# Nanobody Design Against a KTSC Domain-Containing Protein

## The starting design and how it sits

The target is a KTSC domain-containing protein from Pseudomonadota, and the sequence used may be only one domain of it. The binder is a nanobody. Every structure and every binding effect described here was computed, not measured, and could be wrong.

Target sequence: MERKIVRRGGIRSAGYDRNSRELEIELDSGAIVRHSGVGEEIARRFLTSAAPASFYKDNIEEEYPARRVR

Starting nanobody sequence: QVQLAETGGGLVQPGGARTLSCAASESILSDMNVGWYRQAPGKPRELVAEISVDNSKSYGDSLKGRFTISRDNAANTVNLQMNNLAPEDTALYYCNALDENVGFMFGYWGQGTQVTVSS

Backbone model:
């Protein structure tokens, strides 16, 4: 059985803490996901991306440990 | 929480003008770097204009002075004035904002507003 994950929801906002190296992402749904171990350069590229959902999928979602915060 | 919203899109005739606005729900955009971007179906994303916290501006090469970005601090908006619109300007226009300090970076993205230029 295959599930097709449709990434329709956008990313509304995100924050990055340079000291803890944590990236926190707020989806349009209100859901919040936090990733650990994210480098500042990747975080900056993401936060300045005009296409954040694609950037996230390609560079962050499966590369850095995540937990749902809300 | 801060949310960005774009307004001002819609259908416009060739040669027409339109102002798009980017607003934040709870924050002051005057303290942020703000950019306007656009994407037409099947085309790459392109920079339209950006304005830095120090009010330095830059524009996409193809836009040749037809578009102007500005801050309106009283309204807490960053606006994109578009003049002499042509069918090739048809696209989803969206803004993003980056708020940065010594310890943190915060990014915000709007959902976009469609501008359609037709005869």

Residues are numbered sequentially along each chain as shown, not by an antibody scheme.

In the model, the nanobody's CDR3 ran alongside a target strand. Backbone-to-backbone hydrogen bonds linked binder G103, M105 and G107 to target R18, Y16 and A14. The backbones of binder N101 and V102 also hydrogen-bonded to R18. Around this ladder, the side chains did different jobs. Binder E100 formed salt bridges with target R18 and R44, L98 packed against L47 and T48 on a helix, and M105 packed against Y16, A43, R44 and L47. F104 lay against D17, F106 against G15, and Y108 against S13.

The framework helped too. Binder W109 covered I11, S13, A14, F46, L47 and P52, and hydrogen-bonded to R12 and S49. Y37 packed on A50, and Q111 hydrogen-bonded to D28.

Each step below edited the best design so far, called the reference.

## E100W/F104N

The first step replaced two CDR3 residues. E100, the acid bridging target R18 and R44, became a large aromatic, and F104, which packed on D17, became a small polar residue. Predicted binding was greatly reduced, and the starting design remained the reference. The model no longer placed the binder dependably, so there were no new contacts to read. A likely factor is that tryptophan has no negative charge to offer two arginines, though the edits were not separated.

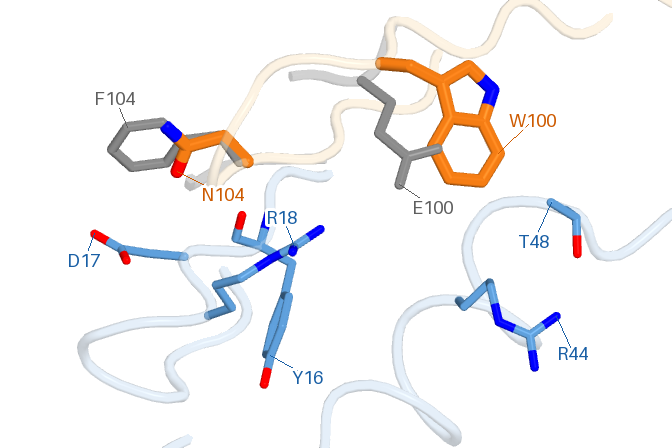
Close-up of E100W and F104N, with the old side chains in gray, the new ones in orange and target residues Y16, D17, R18, R44 and T48 in blue. Throughout, dashed lines are the polar contacts of just the one model drawn; the description keeps to bonds found in a majority of the models.

## F106Y/Y108R

This step changed two aromatics near the strand's start. F106 had packed on target G15 and Y108 on S13. F106 gained a hydroxyl, while Y108 became a long, positively charged arginine. The pair was expected to be a weaker binder than the reference, which stayed in place. Y106 did hydrogen-bond to S13 and pack on S13 and A14, but R108 made only slight contact with R12 and S13. Placing a positive charge near target R12 may have cost more than the new hydrogen bond returned.

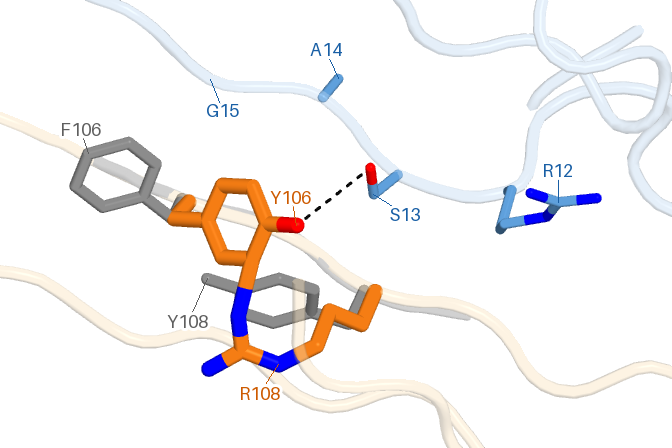
Close-up of F106Y and Y108R beside target residues R12, S13, A14 and G15.

## N96T/E100Y

N96, at the start of CDR3, had only grazed target T48 and S49; it became threonine. In the same step E100, with its salt bridges to R18 and R44, became tyrosine. The modelled interaction got much weaker, and the reference was kept. No reliable pose came back. Losing the acid opposite two arginines is again the plainest suspect, since N96 had contributed little contact, but the step did not test either edit alone.

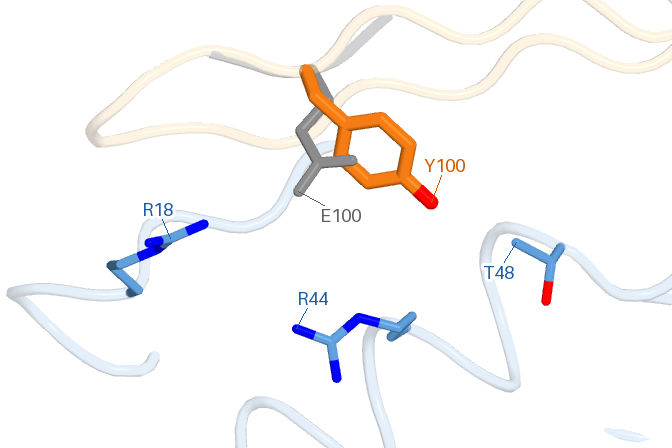
Close-up of E100Y beside target residues R18, R44 and T48.

## L98S/E100Q

L98 packed on target L47 and T48, and here it became the small, polar serine. E100 became glutamine, which is close to glutamate in size but uncharged. Computed binding went down sharply, so neither edit was carried forward. The binder's position could not be modelled with confidence. Glutamine cannot form a salt bridge, and serine offers L47 little greasy surface; either loss, or both, could lie behind the result.

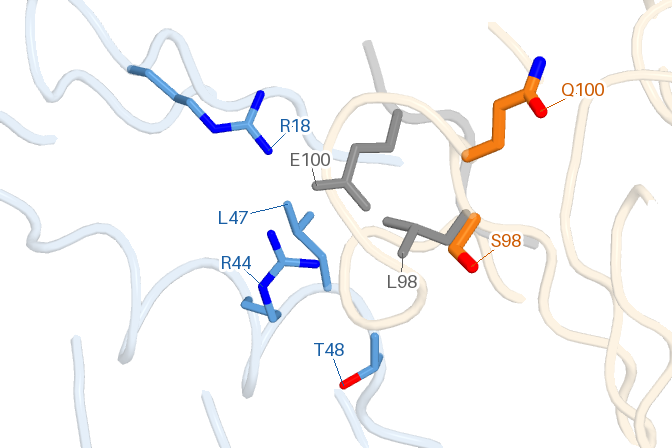
Close-up of L98S and E100Q, with the variant laid onto the earlier design's pose, beside target residues R18, R44, L47 and T48.

## F104R/M105I

F104, which packed on target D17, became a positively charged arginine. Its neighbor M105, which packed on Y16, A43, R44 and L47, became the shorter, branched isoleucine. Predicted binding was essentially unchanged, and the reference stayed as it was. R104 formed a salt bridge with D17. I105 kept the backbone hydrogen bond to Y16 but packed only on R18 and L47. The gain in charge pairing and the loss of packing may have roughly cancelled.

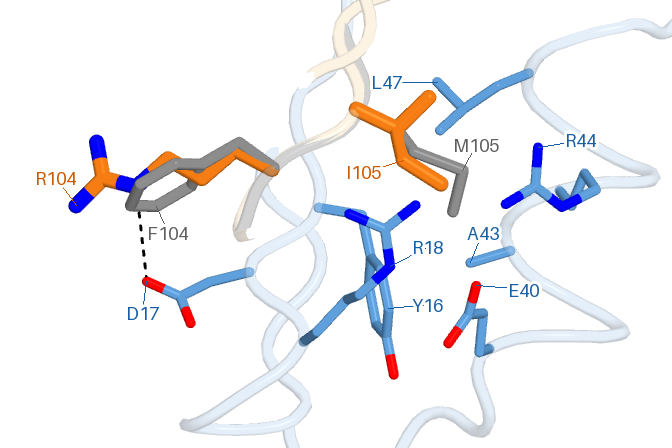
Close-up of F104R and M105I beside target residues Y16, D17, R18, E40, A43, R44 and L47.

## M105Y

This single edit put a bulky aromatic in place of M105, the flexible side chain resting on target Y16, A43, R44 and L47. It was predicted to impair binding severely, and methionine was retained. With no trustworthy pose, the contacts cannot explain the drop. One possibility is that the larger, stiffer ring did not suit this crowded spot in the loop as it then stood.

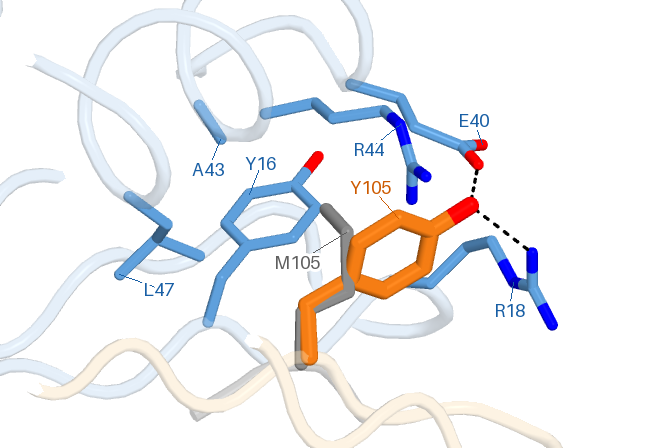
Close-up of M105Y beside target residues Y16, R18, E40, A43, R44 and L47.

## N96K/M105L

N96, still only skimming target T48 and S49, became a long, positively charged lysine. M105 became leucine, which is also greasy and similar in size. Predicted binding was improved, and this double edit became the new reference. The side chain of K96 hydrogen-bonded to the backbone of L47 and packed on T48 and S49. L105 kept its backbone bond to Y16 and packed on Y16, R18, R44 and L47. The lysine's added reach is a reasonable explanation, but the leucine may have helped as well.

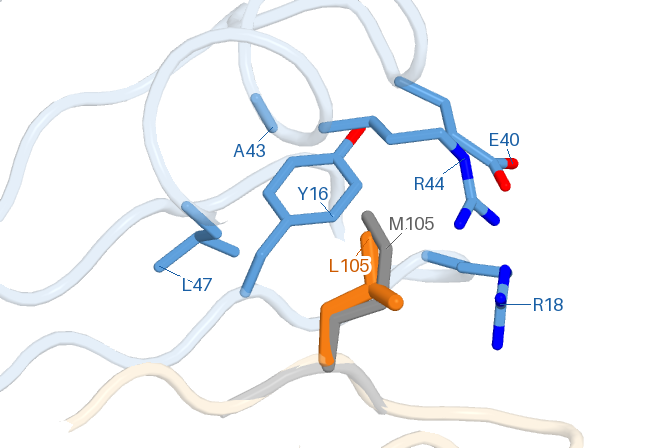
Close-up of M105L beside target residues Y16, R18, E40, A43, R44 and L47.

## L98N/F104L/F106G

Three greasy CDR3 residues changed together. L98, now packing on target L47, became polar asparagine; F104, on D17, became leucine; and F106, on G15, became glycine, which has no side chain. The variant was expected to be a far weaker binder, and the reference did not change. The model lost its confident placement. All three edits removed greasy surface, which may have mattered in sum, but the step cannot say which loss counted most.

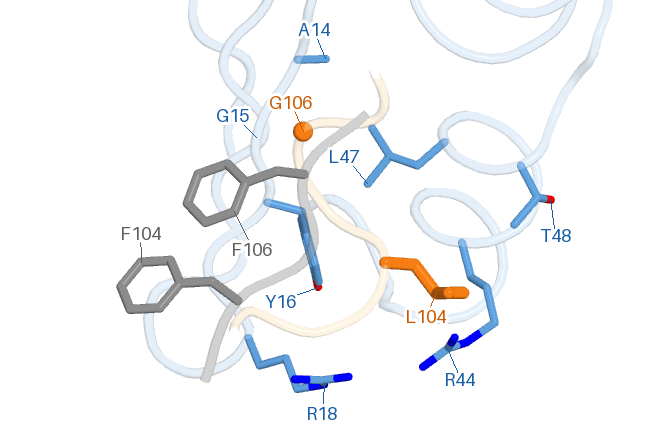
Close-up of F104L and F106G, with the variant laid onto the earlier design's pose, beside target residues A14, G15, Y16, R18, R44, L47 and T48.

## G107A

G107 met the target only through its backbone, hydrogen-bonded to the backbone of A14. The edit added a single methyl group. Computed binding held level, so the reference kept its glycine. A107 preserved the backbone bond and also packed on target L47. That small extra contact seems to have been too slight to register in this version of the loop.

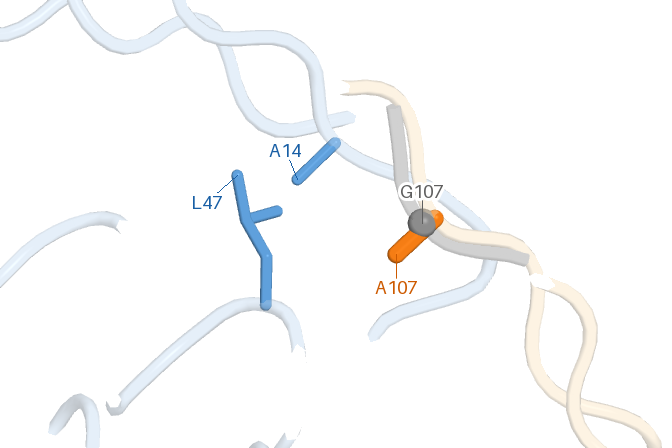
Close-up of G107A beside target residues A14 and L47.

## V102Y/L105V/G107E

V102 reached target R18 through its backbone and became tyrosine. L105, packed on Y16, R18, R44 and L47, was trimmed to valine. G107, bonded through its backbone to A14, became the negatively charged glutamate. The modelled interaction became much weaker, and all three edits were dropped. No dependable pose remained. A charged side chain at 107, close to greasy L47, is one plausible problem; the other two edits could equally have contributed.

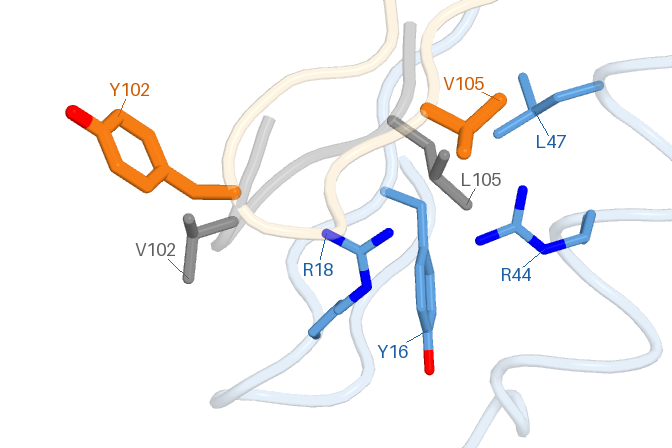
Close-up of V102Y and L105V, with the variant laid onto the earlier design's pose, beside target residues Y16, R18, R44 and L47.

## L105G/G107A/Y108E

L105 lost its whole side chain, and with it the means to pack on target Y16, R18, R44 and L47. G107 gained a methyl group, and Y108, which packed on S13, became an acid. Predicted binding fell by a large margin, leaving the reference in place. The binder could not be positioned with confidence. G107A had made no difference alone, so suspicion falls on the lost leucine, the lost aromatic, or both.

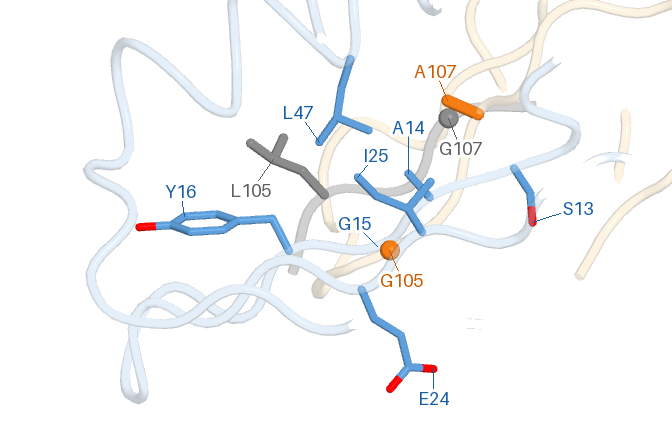
Close-up of L105G and G107A, with the variant laid onto the earlier design's pose, beside target residues S13, A14, G15, Y16, E24, I25 and L47.

## G103R/F104G/F106V

This step recast the middle of CDR3. G103, held by a backbone bond to target R18, became arginine. F104, which packed on D17, became glycine, and F106, which packed on G15, became the smaller valine. The combination was predicted to improve binding and was carried forward as the new reference. R103 formed a salt bridge with D17 and kept its backbone bond to R18. G104 lightly touched Y16 and R18, and V106 lightly touched A14, G15 and L47. E100 now also lay near E40, an unhelpful like charge. The new salt bridge probably outweighed the lost aromatic packing, though the three edits were tested only together.

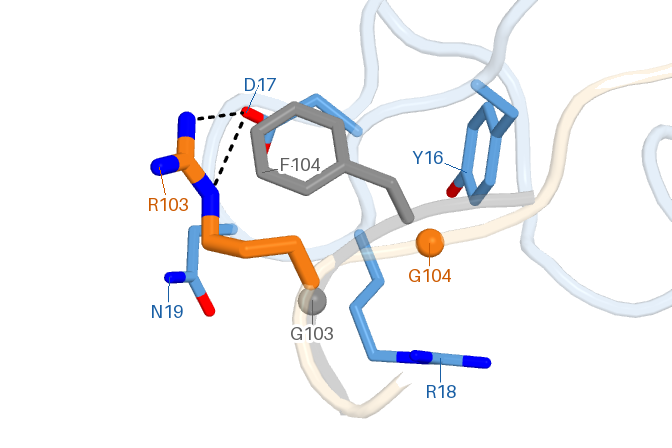
Close-up of G103R and F104G beside target residues Y16, D17, R18 and N19.

## E100Y/R103E/G104I

Two charged contacts changed here. E100, bridging target R18 and R44 but close to E40, became neutral tyrosine. R103, paired with D17, became an acid, and G104, which had only slight contact with Y16 and R18, became greasy isoleucine. Computed binding dropped steeply, and the reference stood. No reliable interface was modelled. Glutamate at 103 would set negative against negative at D17, while tyrosine at 100 gave up the pairing with the arginines.

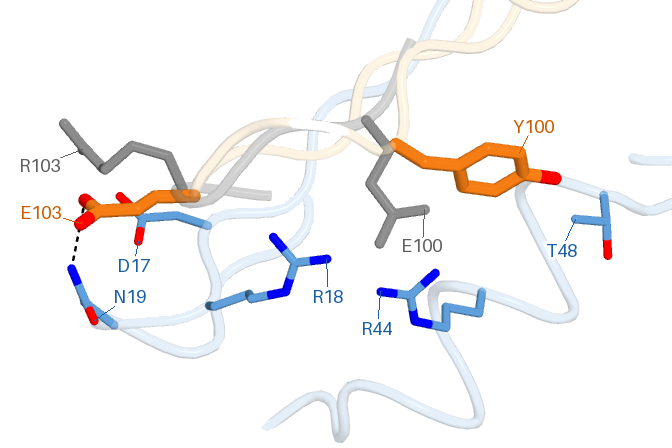
Close-up of E100Y and R103E beside target residues D17, R18, N19, R44 and T48.

## V102G/V106K

V102, whose backbone hydrogen-bonded to target R18, became glycine. V106, in light contact with A14, G15 and L47, became a long, charged lysine. The variant was expected to be a much weaker binder, and both valines stayed. The pose was no longer dependable. A positive charge among mostly small or greasy neighbors is a likely burden, but glycine's added flexibility at 102 may also have disturbed the loop.

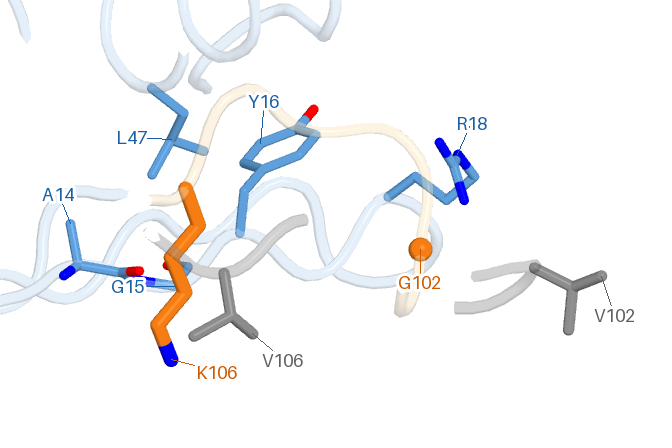
Close-up of V102G and V106K, with the variant laid onto the earlier design's pose, beside target residues A14, G15, Y16, R18 and L47.

## E100Y/R103G/Y108L

E100 again became tyrosine, in place of the salt bridges to target R18 and R44. R103, paired with D17, returned to glycine, and Y108, packed on S13, became leucine. Predicted binding was heavily reduced, so the reference was unchanged. The model found no placement it could support. The step removed charge pairing at both 100 and 103, which is the simplest explanation; the effect of leucine at 108 cannot be separated.

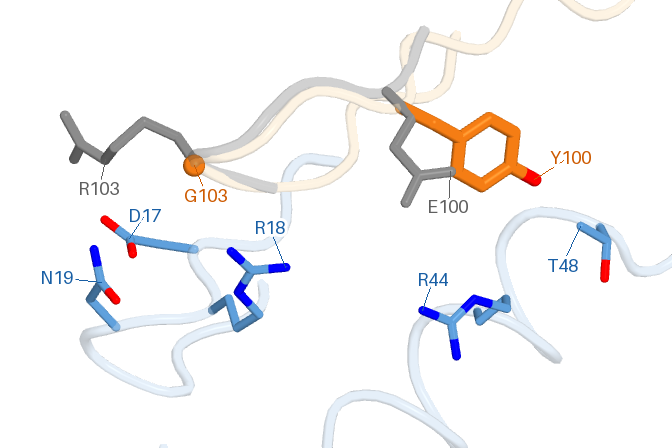
Close-up of E100Y and R103G beside target residues D17, R18, N19, R44 and T48.

## L105Y/G107L

In the reference, L105 packed on target R44 and L47 and bonded through its backbone to Y16. It became tyrosine, while G107, bonded through its backbone to A14, became leucine. The result was no real change in predicted binding, and the reference was kept. Y105 packed on Y16, E40, R44 and L47 and hydrogen-bonded to E40; L107 packed on A14 and L47. Both backbone bonds survived. Elsewhere, however, binder Q3 lost its contact with R12, R45 lost A51, and Y94 lost a hydrogen bond to the backbone of A50. Those losses may have offset the local gains.

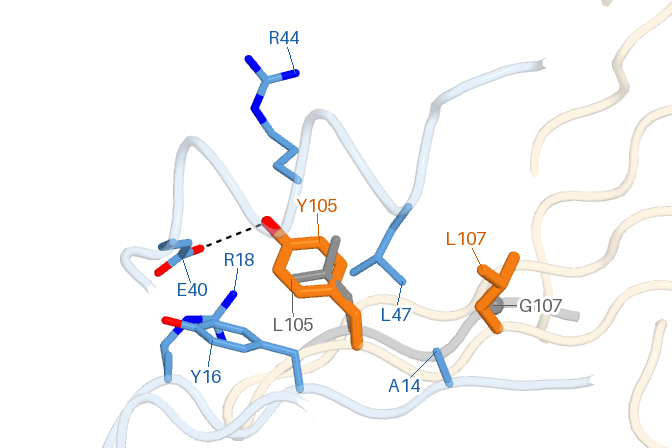
Close-up of L105Y and G107L beside target residues A14, Y16, R18, E40, R44 and L47.

## G107W

This single edit placed the largest natural side chain at G107, where the reference had only a backbone hydrogen bond to target A14. The modelled interaction weakened drastically, and glycine remained. No confident pose was available to show what the ring did. Sheer size is the likely trouble, in a place where the loop runs close to the target.

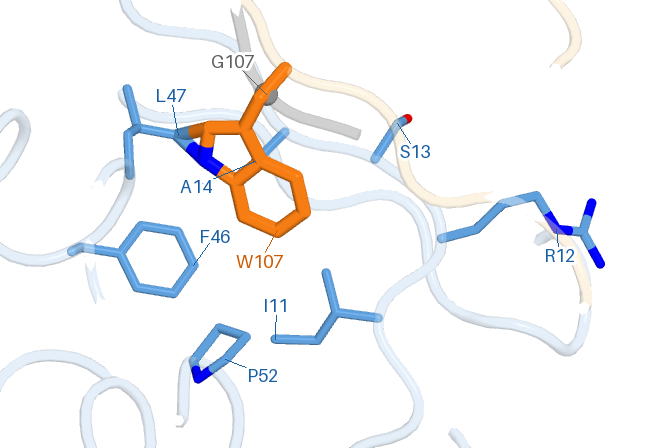
Close-up of G107W beside target residues I11, R12, S13, A14, F46, L47 and P52.

## L105I/V106K/G107E

Three neighbors changed. L105, packed on target R44 and L47, became the branched isoleucine. V106, lightly touching A14, G15 and L47, became lysine, and G107, bonded through its backbone to A14, became glutamate. Predicted binding was far poorer, and none of the edits was kept. The binder lost its well-defined position. Two charged side chains brought in beside a largely uncharged patch are the likelier cause, although the edits were not tested apart.

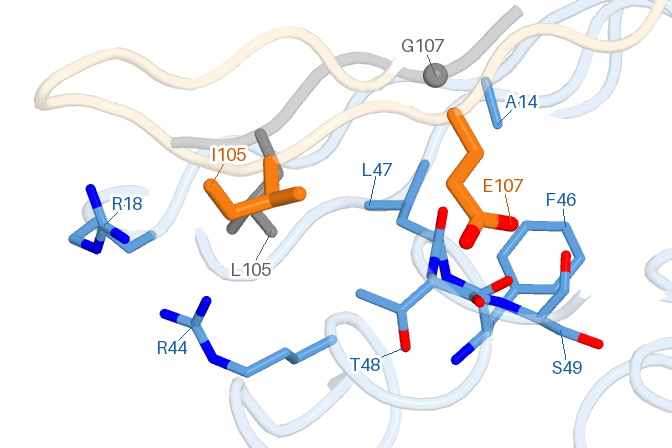
Close-up of L105I, V106K and G107E in this step, showing L105I and G107E with the variant laid onto the earlier design's pose, beside target residues A14, R18, R44, F46, L47, T48 and S49.

## G107A in the revised loop

The methyl group was tried again at G107, this time in the loop carrying R103, G104 and V106. Glycine's contact was still the backbone bond to target A14. Predicted binding improved, and the edit was carried forward. A107 kept that bond and packed on L47, just as it had in the earlier loop, where binding had not moved. A little greasy contact without much bulk fits the gain, but the contacts at 107 do not explain why it counted only here.

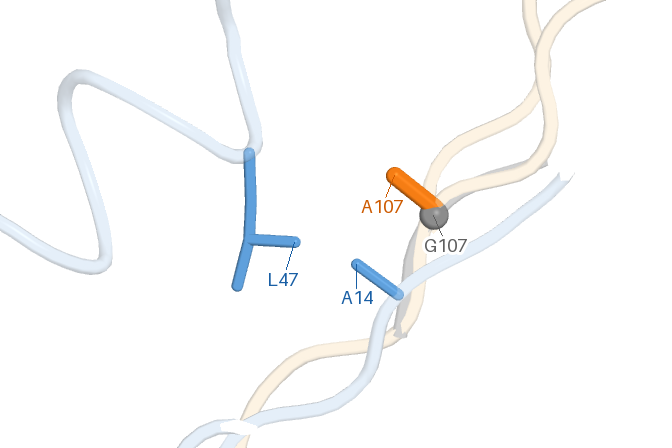
Close-up of G107A beside target residues A14 and L47.

## The final design

The best design overall was this last one, which carried N96K, G103R, F104G, M105L, F106V and G107A. It was predicted to bind far better than the starting design, with a confidently modelled interface.

Final nanobody sequence: QVQLAETGGGLVQPGGARTLSCAASESILSDMNVGWYRQAPGKPRELVAEISVDNSKSYGDSLKGRFTISRDNAANTVNLQMNNLAPEDTALYYCKALDENVRGLVAYWGQGTQVTVSS

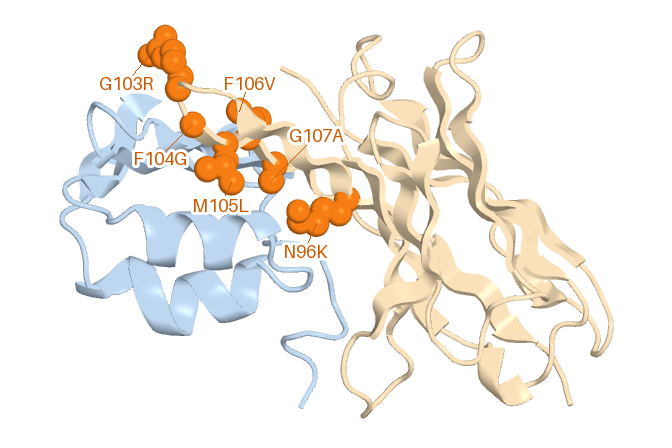
The whole final complex, with the target in pale blue, the binder in pale orange and the side chains that differ from the start as orange spheres.

## What this target wants from a binder

The predictions favor a CDR3 that pairs with the target strand through backbone hydrogen bonds to A14, Y16 and R18, with side chains matched to what lies around it.

Position 100 appears to want an acid facing target R18 and R44. Tyrosine, tryptophan and glutamine all coincided with large losses, though always beside other edits. Position 103 favored arginine, which can pair with D17; glutamate and glycine there fared badly, each time alongside E100Y. At position 96, lysine reached the backbone of L47 and was part of an improvement.

The helix side, around L47, favors greasy contact. Leucine served well at 98, where serine and asparagine appeared only in failed combinations. Leucine also suited 105, but that position depended on its surroundings: tyrosine was costly alone in the early loop, yet tolerated later alongside G107L.

Position 107 needs something small and uncharged. Alanine was neutral or helpful when tried alone, leucine was tolerated with L105Y, tryptophan was strongly unfavorable, and glutamate appeared only in failures. Position 106 accepted valine, while lysine there twice accompanied a large loss. At 108, tyrosine packing on S13 was never bettered by arginine, glutamate or leucine, although none was tested alone. Position 104 was more permissive: arginine and glycine both appeared in variants that held level or improved.

The predictions therefore advise against removing the acid at 100, placing charge at 106 or 107, or crowding 107 with a large ring. They also suggest retesting small edits after the loop changes, since the same methyl group had no effect in one setting and helped in another.